# A nanobody against the B5 domain of phenylalanine–tRNA ligase

An arginine sits one helical turn from a glutamate in the B5 domain of the Clostridium tetani phenylalanine–tRNA ligase beta subunit. This pair of opposite charges marked the site on our target, and the binder was a 113-residue nanobody. All structures and binding effects described here were computed, and none was measured.

Target sequence: IKERNLKVDSNWMNKFLGTDISKEDMKEYLDRLELKTDVEGDTLNITVPTFRSDIVLKQDVAEEIARIYGYNNIPT

Starting nanobody: DVQLQASGGGSVQAGGSLRLSCVASQNISRVLVLGWYRQVPGSQRERVALIINRNPMYAGSVEGRFTISRDNAKNSIYLQMNNLKPEDSAVYYCRADIRAEYWGQGTQVTVSS

The predicted pose of the binder on its target:
């Protein structure tokens, strides 16, 4: 069984989301969602499990990071 | 808790336009993920349009015809639907990720040929 791999620039991610999330926090968020992520310089190397057919483009990864970010940072 | 109230649906002839509105009960200015989905009976809810931060994204079947927007001052999300087709007929649901994923109650859009 072959998982997909995505490479996403962490600086691009922050510009896209309008956030200032560290690449280490991005990794933690994605790992929580079973999107195993290794940080190499500014690049997030993301392994997408075969059951996540909805995650194809870097914008799909952005949605996942944005979801977790909102849970952590939008006040009650 | 958080409530999303969808409105603006109705019946229209093919080629017509409708504007859907969704009002949140809480402030959405810090919300990054907002969207509109649609569902026909017997099918799964499908994504129509999404805003991540200020970046709209569209399903291929509606690109160029639909426009998603947000008005943070009014806690509102909109979907402008132009050049409507019978295959656009569905219940449309708004979505906002506010500490959790929240959905509107739906608004029916019916496009007759």
């Amino acid at each position: 069984i072959k998982e997909r791999n995505l490479k996403v620039d962490s600086n691009w991610m922050n510009k896209f989301l309008g956030t200032d999330i560290s690449k280490e926090d991005m990794k933690e968020y994605l790992d929580r969602l079973e999107l195993k992520t290794d940080v190499e310089g500014d690049t997030l190397n993301i392994t997408v499990p075969t059951f996540r057919s909805d995650i194809v483009l870097k914008q799909d990864v952005a949605e996942e990071i944005a979801r977790i970010y909102g849970y952590n940072n939008i006040p009650t | 808790d958080v409530q999303l109230q969808a409105s603006g649906g109705g019946s229209v002839q093919a080629g017509g336009s409708l504007r859907l509105s969704c009002v949140a009960s809480q402030n959405i200015s810090r919300v990054l993920v907002l969207g509109w989905y649609r569902q026909v009976p017997g099918s799964q809810r499908e994504r129509v349009a999404l805003i991540i931060n200020r970046n709209p994204m569209y399903a291929g079947s509606v690109e160029g015809r639909f426009t998603i927007s947000r008005d943070n001052a009014k806690n509102s999300i909109y979907l402008q639907m132009n050049n409507l087709k019978p295959e656009d007929s569905a219940v449309y649901y708004c979505r906002a990720d506010i500490r959790a994923e929240y959905w509107g109650q739906g608004t029916q859009v019916t496009v007759s040929s």

Residues are numbered sequentially along each chain, without an antibody numbering scheme. In the starting model, the target's Arg67 formed salt bridges with the nanobody's Asp97 and Glu101, and the target's Glu63 with the nanobody's Arg47 and Arg95. CDR1 lay against the same helix, CDR2 reached the target's Phe16 and Leu17, and CDR3 met its C-terminal loop, Ile74 to Thr76. Every mutation below was made in the nanobody, and each mutant was compared with the running best, initially the starting design.

## p.Asn55Phe/p.Ala100Leu

The pair p.Asn55Phe/p.Ala100Leu was expected to weaken the complex greatly, and the mutant could not be placed reliably. Asn55 in CDR2 had hydrogen-bonded to the backbone of the target's Phe16, which a phenylalanine side chain cannot do. Ala100 in CDR3 had only grazed the target's Tyr71. Either a lost bond or added bulk could have been responsible.

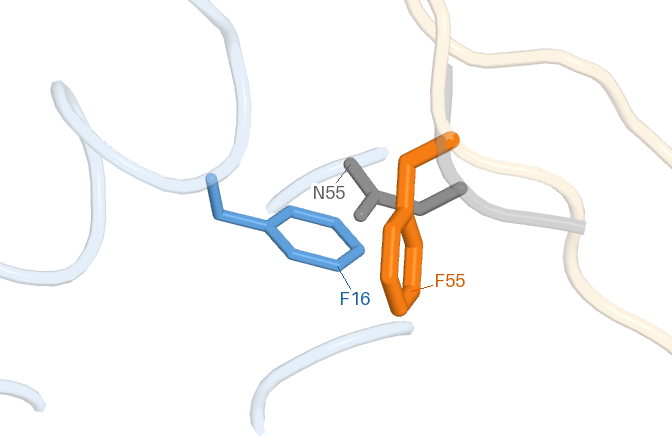
The p.Asn55Phe site beside the target's Phe16, with the old side chain gray, the new one orange and target residues blue. Here and below, any dashes link polar atoms that lie close in one sampled model; the discussion ignores those that don't recur across predictions.

## p.Leu50Gln/p.Arg99Ile

As I read the prediction, p.Leu50Gln/p.Arg99Ile was a heavy loss for binding, with no dependable pose. Leu50 in CDR2 had rested against the target's Glu63. Arg99 in CDR3 had lain along the target's Ile74 and Thr76 and hydrogen-bonded to the Pro75 backbone. Isoleucine lacks that reach and polar tip, though the glutamine may have shared the blame.

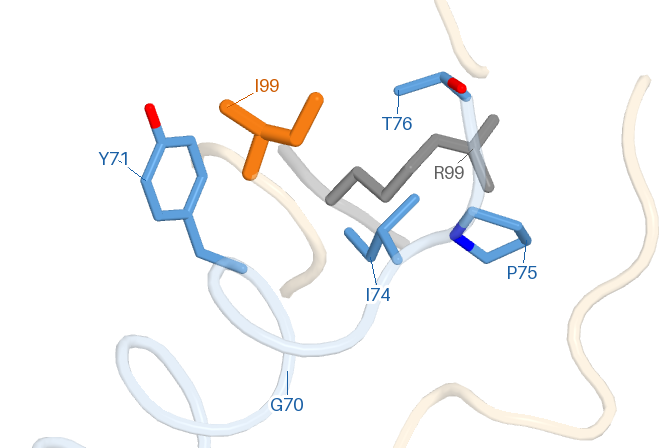
The p.Arg99Ile site with the target's Ile74, Pro75 and Thr76.

## p.Ala100Pro/p.Glu101Thr

With p.Ala100Pro/p.Glu101Thr, the target was predicted to be held far more weakly, and no clear binding mode emerged. Threonine could not reproduce Glu101's salt bridge with the target's Arg67, while proline, replacing the alanine near the target's Tyr71, may have strained the CDR3 backbone.

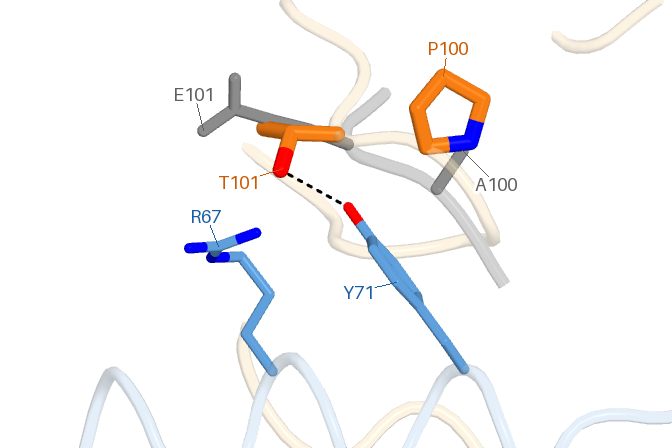
The p.Ala100Pro/p.Glu101Thr sites with the target's Arg67 and Tyr71.

## p.Asp97Gln

The computed verdict on p.Asp97Gln was sharply reduced binding, with the nanobody's position left uncertain. Asp97 in CDR3 had paired with the target's Arg67. Glutamine is both neutral and longer, so this single mutation suggested that charge, length or both mattered here.

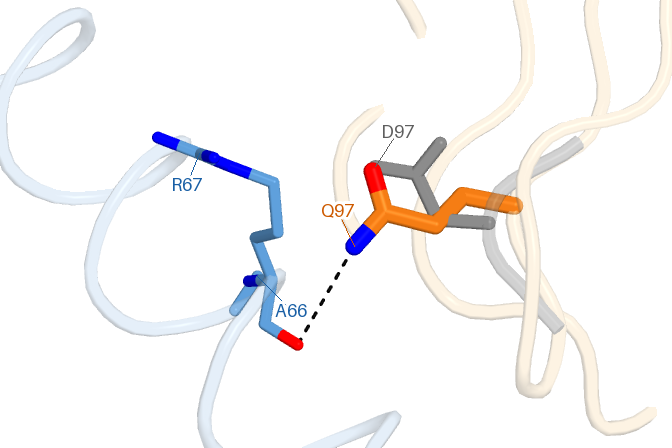
The p.Asp97Gln site with the target's Ala66 and Arg67.

## p.Arg95Ile

The mutation p.Arg95Ile was expected to destabilize the complex severely, and it gave no trustworthy model. Arg95 in CDR3 had bridged to the target's Glu63 while sitting near the like-charged Arg67. Isoleucine would remove attraction and repulsion together, and I inferred that the attraction was worth more.

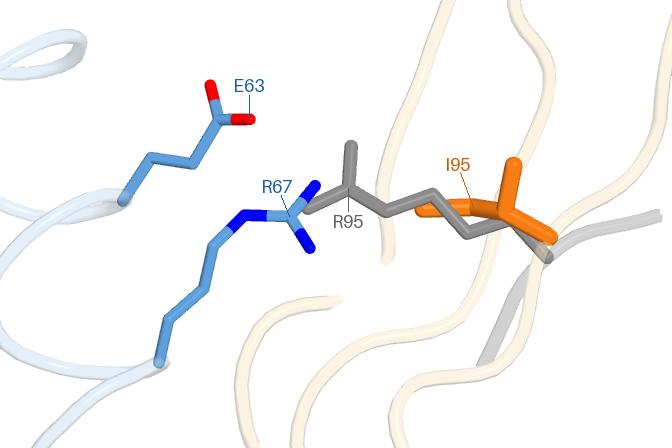
The p.Arg95Ile site with the target's Glu63 and Arg67.

## p.Leu32Phe/p.Arg99Lys

I read p.Leu32Phe/p.Arg99Lys as a large predicted loss, again without a settled pose. Leu32 in CDR1 had nestled against the target's Ala66 and Tyr69, where a ring might not fit. Lysine kept Arg99's charge but not its broad hydrogen-bonding guanidinium group. The effects could not be separated.

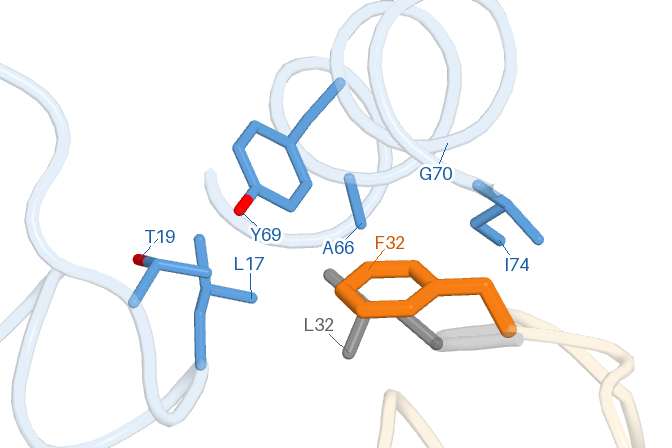
The p.Leu32Phe site with the target's Ala66, Tyr69 and surrounding residues.

## p.Glu101Met

With p.Glu101Met, the target was expected to be held about equally tightly, and the starting design remained the running best. The salt bridge to the target's Arg67 disappeared, and methionine made no lasting contact. That bridge therefore looked dispensable, so the earlier p.Ala100Pro/p.Glu101Thr result probably reflected more than lost charge.

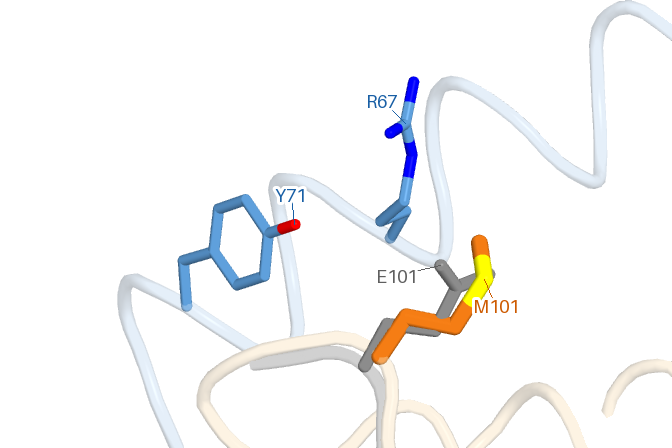
The p.Glu101Met site with the target's Arg67 and Tyr71.

## p.Val33Ile/p.Leu34Met

The verdict on p.Val33Ile/p.Leu34Met was improved binding in the prediction, and this CDR1 mutant became the running best. Val33 had touched the target's Glu63 and Ala66; isoleucine, one carbon larger, kept those contacts and reached Arg67 too. Neither leucine nor methionine at 34 steadily touched the target. Fuller packing against the helix was the likelier explanation, but an indirect contribution from Met34 remained possible.

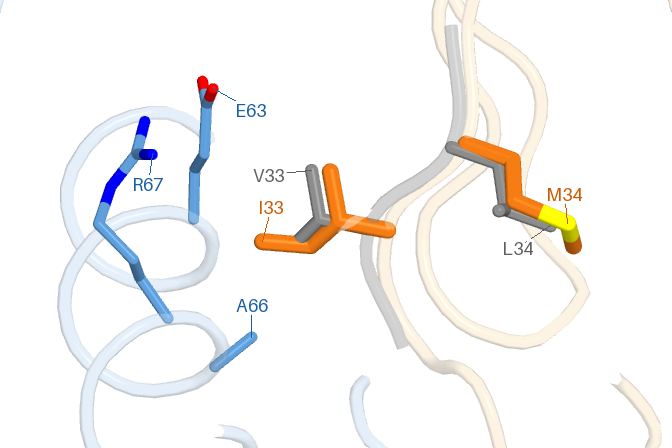
The p.Val33Ile/p.Leu34Met sites with the target's Glu63, Ala66 and Arg67.

## p.Arg30Leu/p.Val31Pro

The pair p.Arg30Leu/p.Val31Pro was expected to leave the complex much weaker, and its pose could not be established. In the running best, Arg30 lay against the target's Pro75 and Val31 brushed Ile74. Leucine removed a long polar side chain and proline restricted the backbone, either of which could have unsettled CDR1.

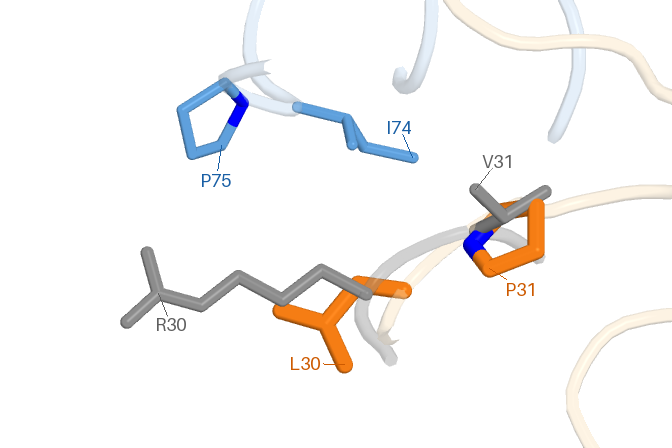
The p.Arg30Leu/p.Val31Pro mutant, laid onto the earlier design's pose, with the target's Ile74 and Pro75.

## p.Asp97Gln alongside Ile33 and Met34

On this background, p.Asp97Gln looked to me like another major loss in predicted binding, with no reliable placement. The revised CDR1 evidently could not compensate for giving up the aspartate's salt bridge with the target's Arg67.

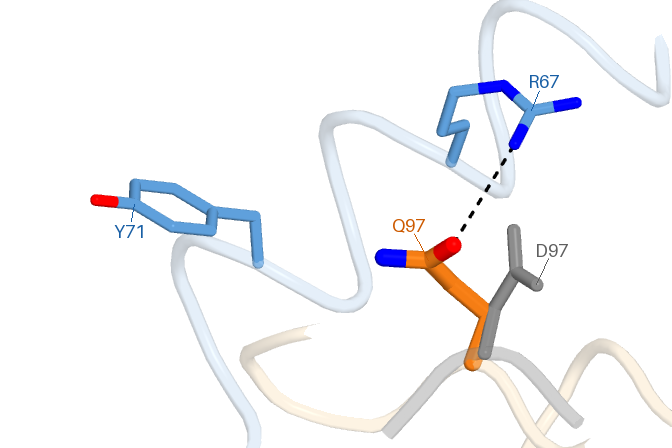
The p.Asp97Gln site with the target's Arg67 and Tyr71.

## p.Leu50Phe/p.Asp97Glu

Carrying p.Leu50Phe/p.Asp97Glu, the nanobody was predicted to hold the target far more weakly. Glu97 still bridged to the target's Arg67 and also lay against it, but Phe50 only skimmed Glu63, where leucine had packed. The nanobody's Arg95 lost its bridge to Glu63, and its Glu101 the bridge to Arg67. One or both larger side chains had apparently disturbed the charged network.

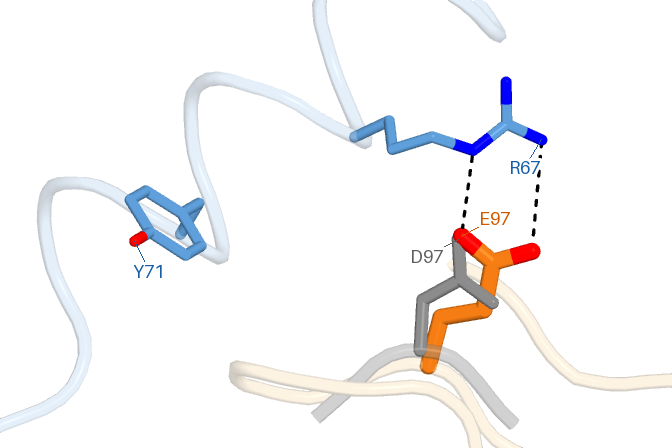
The p.Asp97Glu site with the target's Arg67 and Tyr71.

## p.Leu32Gly/p.Arg95Lys

For p.Leu32Gly/p.Arg95Lys, the computed verdict was greatly reduced binding, without a convincing pose. Glycine removed the side chain that had covered the target's Ala66 and Tyr69. Lysine preserved the charge at 95 but perhaps not the geometry of the bridge to the target's Glu63. Either could have been at fault.

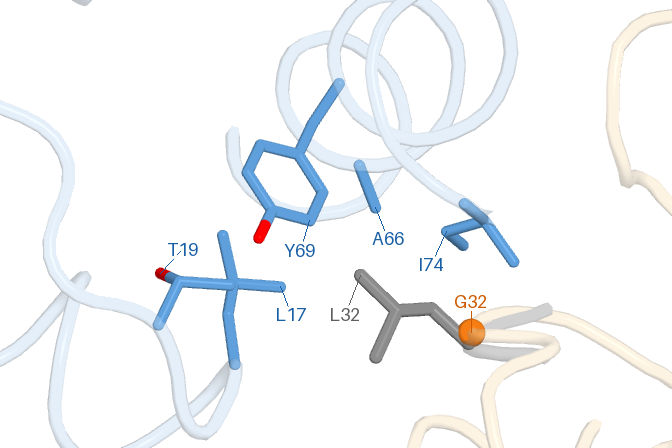
The p.Leu32Gly site, laid onto the earlier design's pose, with the target's Ala66, Tyr69 and nearby residues.

## p.Ile98Phe

The mutation p.Ile98Phe was expected to strengthen the complex, and it joined Ile33 and Met34 in the running best. Ile98 in CDR3 had made no persistent target contact, and phenylalanine only lightly met the target's Gly70, Tyr71 and Ile74. Its neighbor Arg99, however, gained a hydrogen bond to the Ile74 backbone. I suspect the ring helped mainly by positioning CDR3.

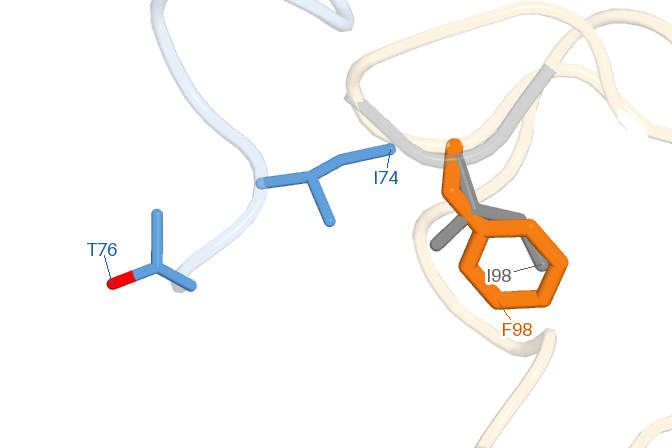
The p.Ile98Phe site with the target's Ile74 and Thr76.

## p.Ile52Phe/p.Arg99Phe

To my eye, p.Ile52Phe/p.Arg99Phe was a steep predicted loss, and the mutant found no well-defined position. Ile52 in CDR2 had fitted against the target's Phe16 and Glu63, where a ring may have been too large. Arg99 had by then been hydrogen-bonding to the target's backbone at Tyr71 and Ile74, which a phenyl ring could not do.

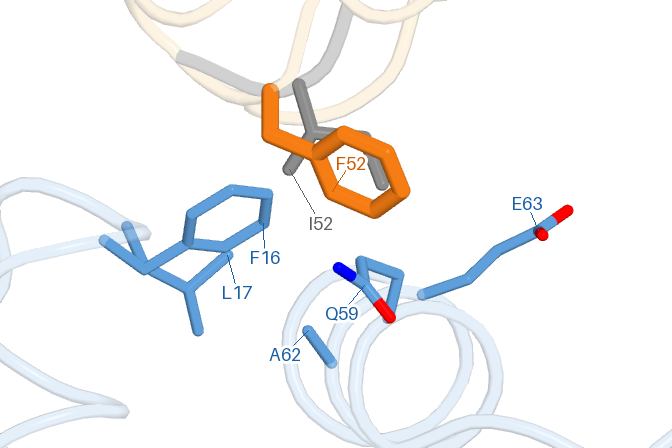
The p.Ile52Phe site with the target's Phe16, Leu17, Gln59, Ala62 and Glu63.

## p.Phe98Leu

With p.Phe98Leu, the modelled hold on the target was far weaker. Leucine packed against the target's Ile74, but the light contacts with Gly70 and Tyr71 were gone, and the nanobody's Arg99 no longer lay against Ile74. This fitted the idea that a ring at 98 supported its neighbor, although such modest changes did not fully explain the size of the drop.

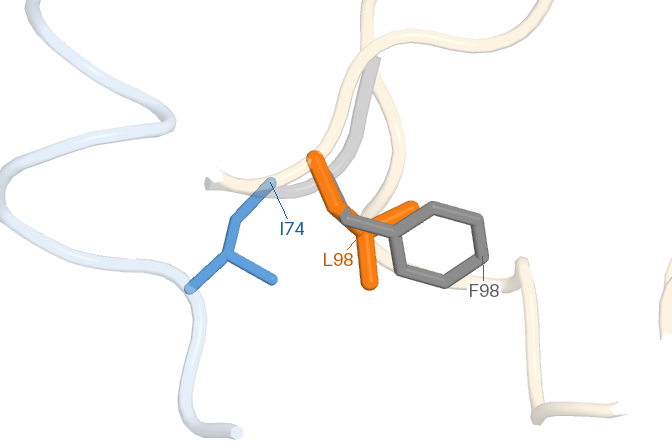
The p.Phe98Leu site with the target's Ile74.

## p.Arg95Thr

The predicted verdict on p.Arg95Thr was reduced binding. Threonine made no sustained target contact, so the bridge to the target's Glu63 was lost, and the nanobody's framework Arg47 now sat close to the like-charged Arg67. As with isoleucine, a short neutral residue seemed a poor substitute, though the penalty was milder in this mutant.

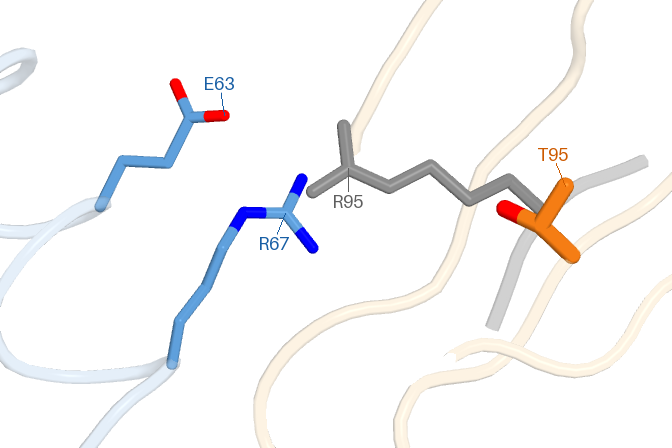
The p.Arg95Thr site with the target's Glu63 and Arg67.

## p.Arg30His

The mutation p.Arg30His was expected to weaken the complex. In the running best, Arg30 of CDR1 hydrogen-bonded to the backbone of the target's Asn73, whereas histidine rested against Pro75. The shorter side chain presumably could not reach the same backbone group, and the new packing did not make up for it.

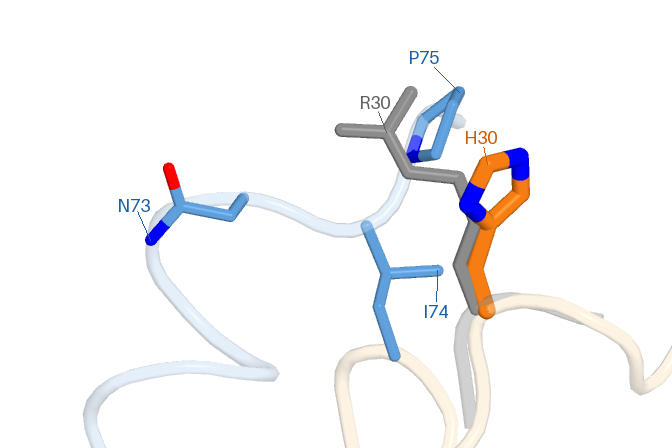
The p.Arg30His site with the target's Asn73, Ile74 and Pro75.

## p.Arg99Phe

Taken alone, p.Arg99Phe was, as I saw it, a large loss for predicted binding. Of the arginine's contacts, phenylalanine kept only that with the target's Thr76, giving up both the packing and the backbone hydrogen bonds at Tyr71 and Ile74. This loop seemed to suit a long hydrogen-bond donor, and the mutation could by itself have accounted for the p.Ile52Phe/p.Arg99Phe result.

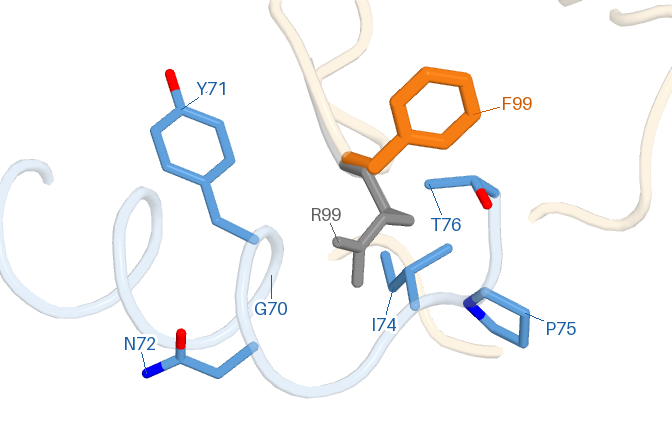
The p.Arg99Phe site with the target's Tyr71, Ile74, Thr76 and neighboring residues.

## p.Phe98Tyr

With p.Phe98Tyr, the target was expected to be held about as tightly as before, and phenylalanine was retained. Tyrosine lay against the target's Ile74, as leucine had, yet without the penalty. That pointed to the aromatic ring as the useful feature, with no evident benefit from the hydroxyl.

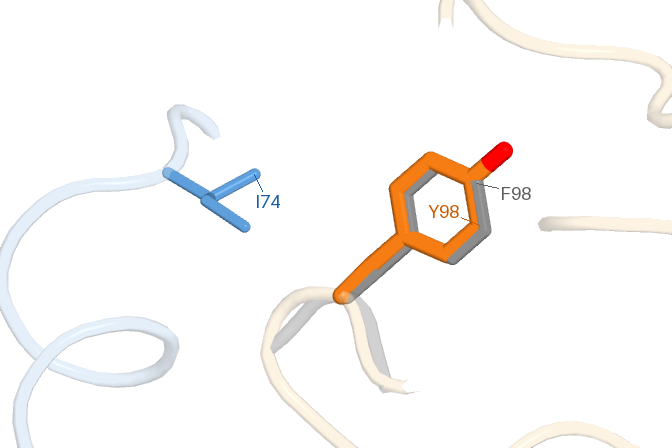
The p.Phe98Tyr site with the target's Ile74.

## The final design

The best design overall carried p.Val33Ile/p.Leu34Met/p.Ile98Phe. It was predicted to bind far better than the starting nanobody, with moderate confidence in the modelled interface.

Final nanobody: DVQLQASGGGSVQAGGSLRLSCVASQNISRVLIMGWYRQVPGSQRERVALIINRNPMYAGSVEGRFTISRDNAKNSIYLQMNNLKPEDSAVYYCRADFRAEYWGQGTQVTVSS

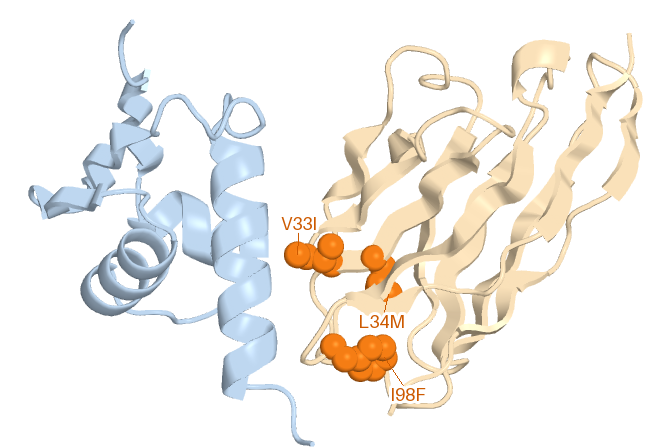
The whole final complex, with the target pale blue, the nanobody pale orange and the side chains changed by p.Val33Ile/p.Leu34Met/p.Ile98Phe as orange spheres.

## What this target wants from a binder

At the target's charged helix, the predictions favored aspartate at nanobody position 97, facing Arg67, and arginine at 95, facing Glu63. The nanobody's Glu101 could give way to methionine, so salt bridges were not equally valuable. Beside these charges, the favored design placed aliphatic Leu32 and Ile33 against the helix, with Met34 carried along. Its Arg47 bridge and the CDR2 contacts of Ile52, Asn53, Asn55 and Met57 persisted, but none was tested alone.

At the target's C-terminal end, the predictions favored arginines at nanobody positions 30 and 99, long enough to hydrogen-bond to the backbone, and phenylalanine or tyrosine at 98.

They argued against neutralizing 95 or 97, shortening 30, or putting an aliphatic residue at 98 or a phenyl ring at 99. Prolines at 31 and 100, phenylalanine at 32, 50, 52 or 55, and glycine at 32 also deserve caution, although each fared badly only in company with another mutation.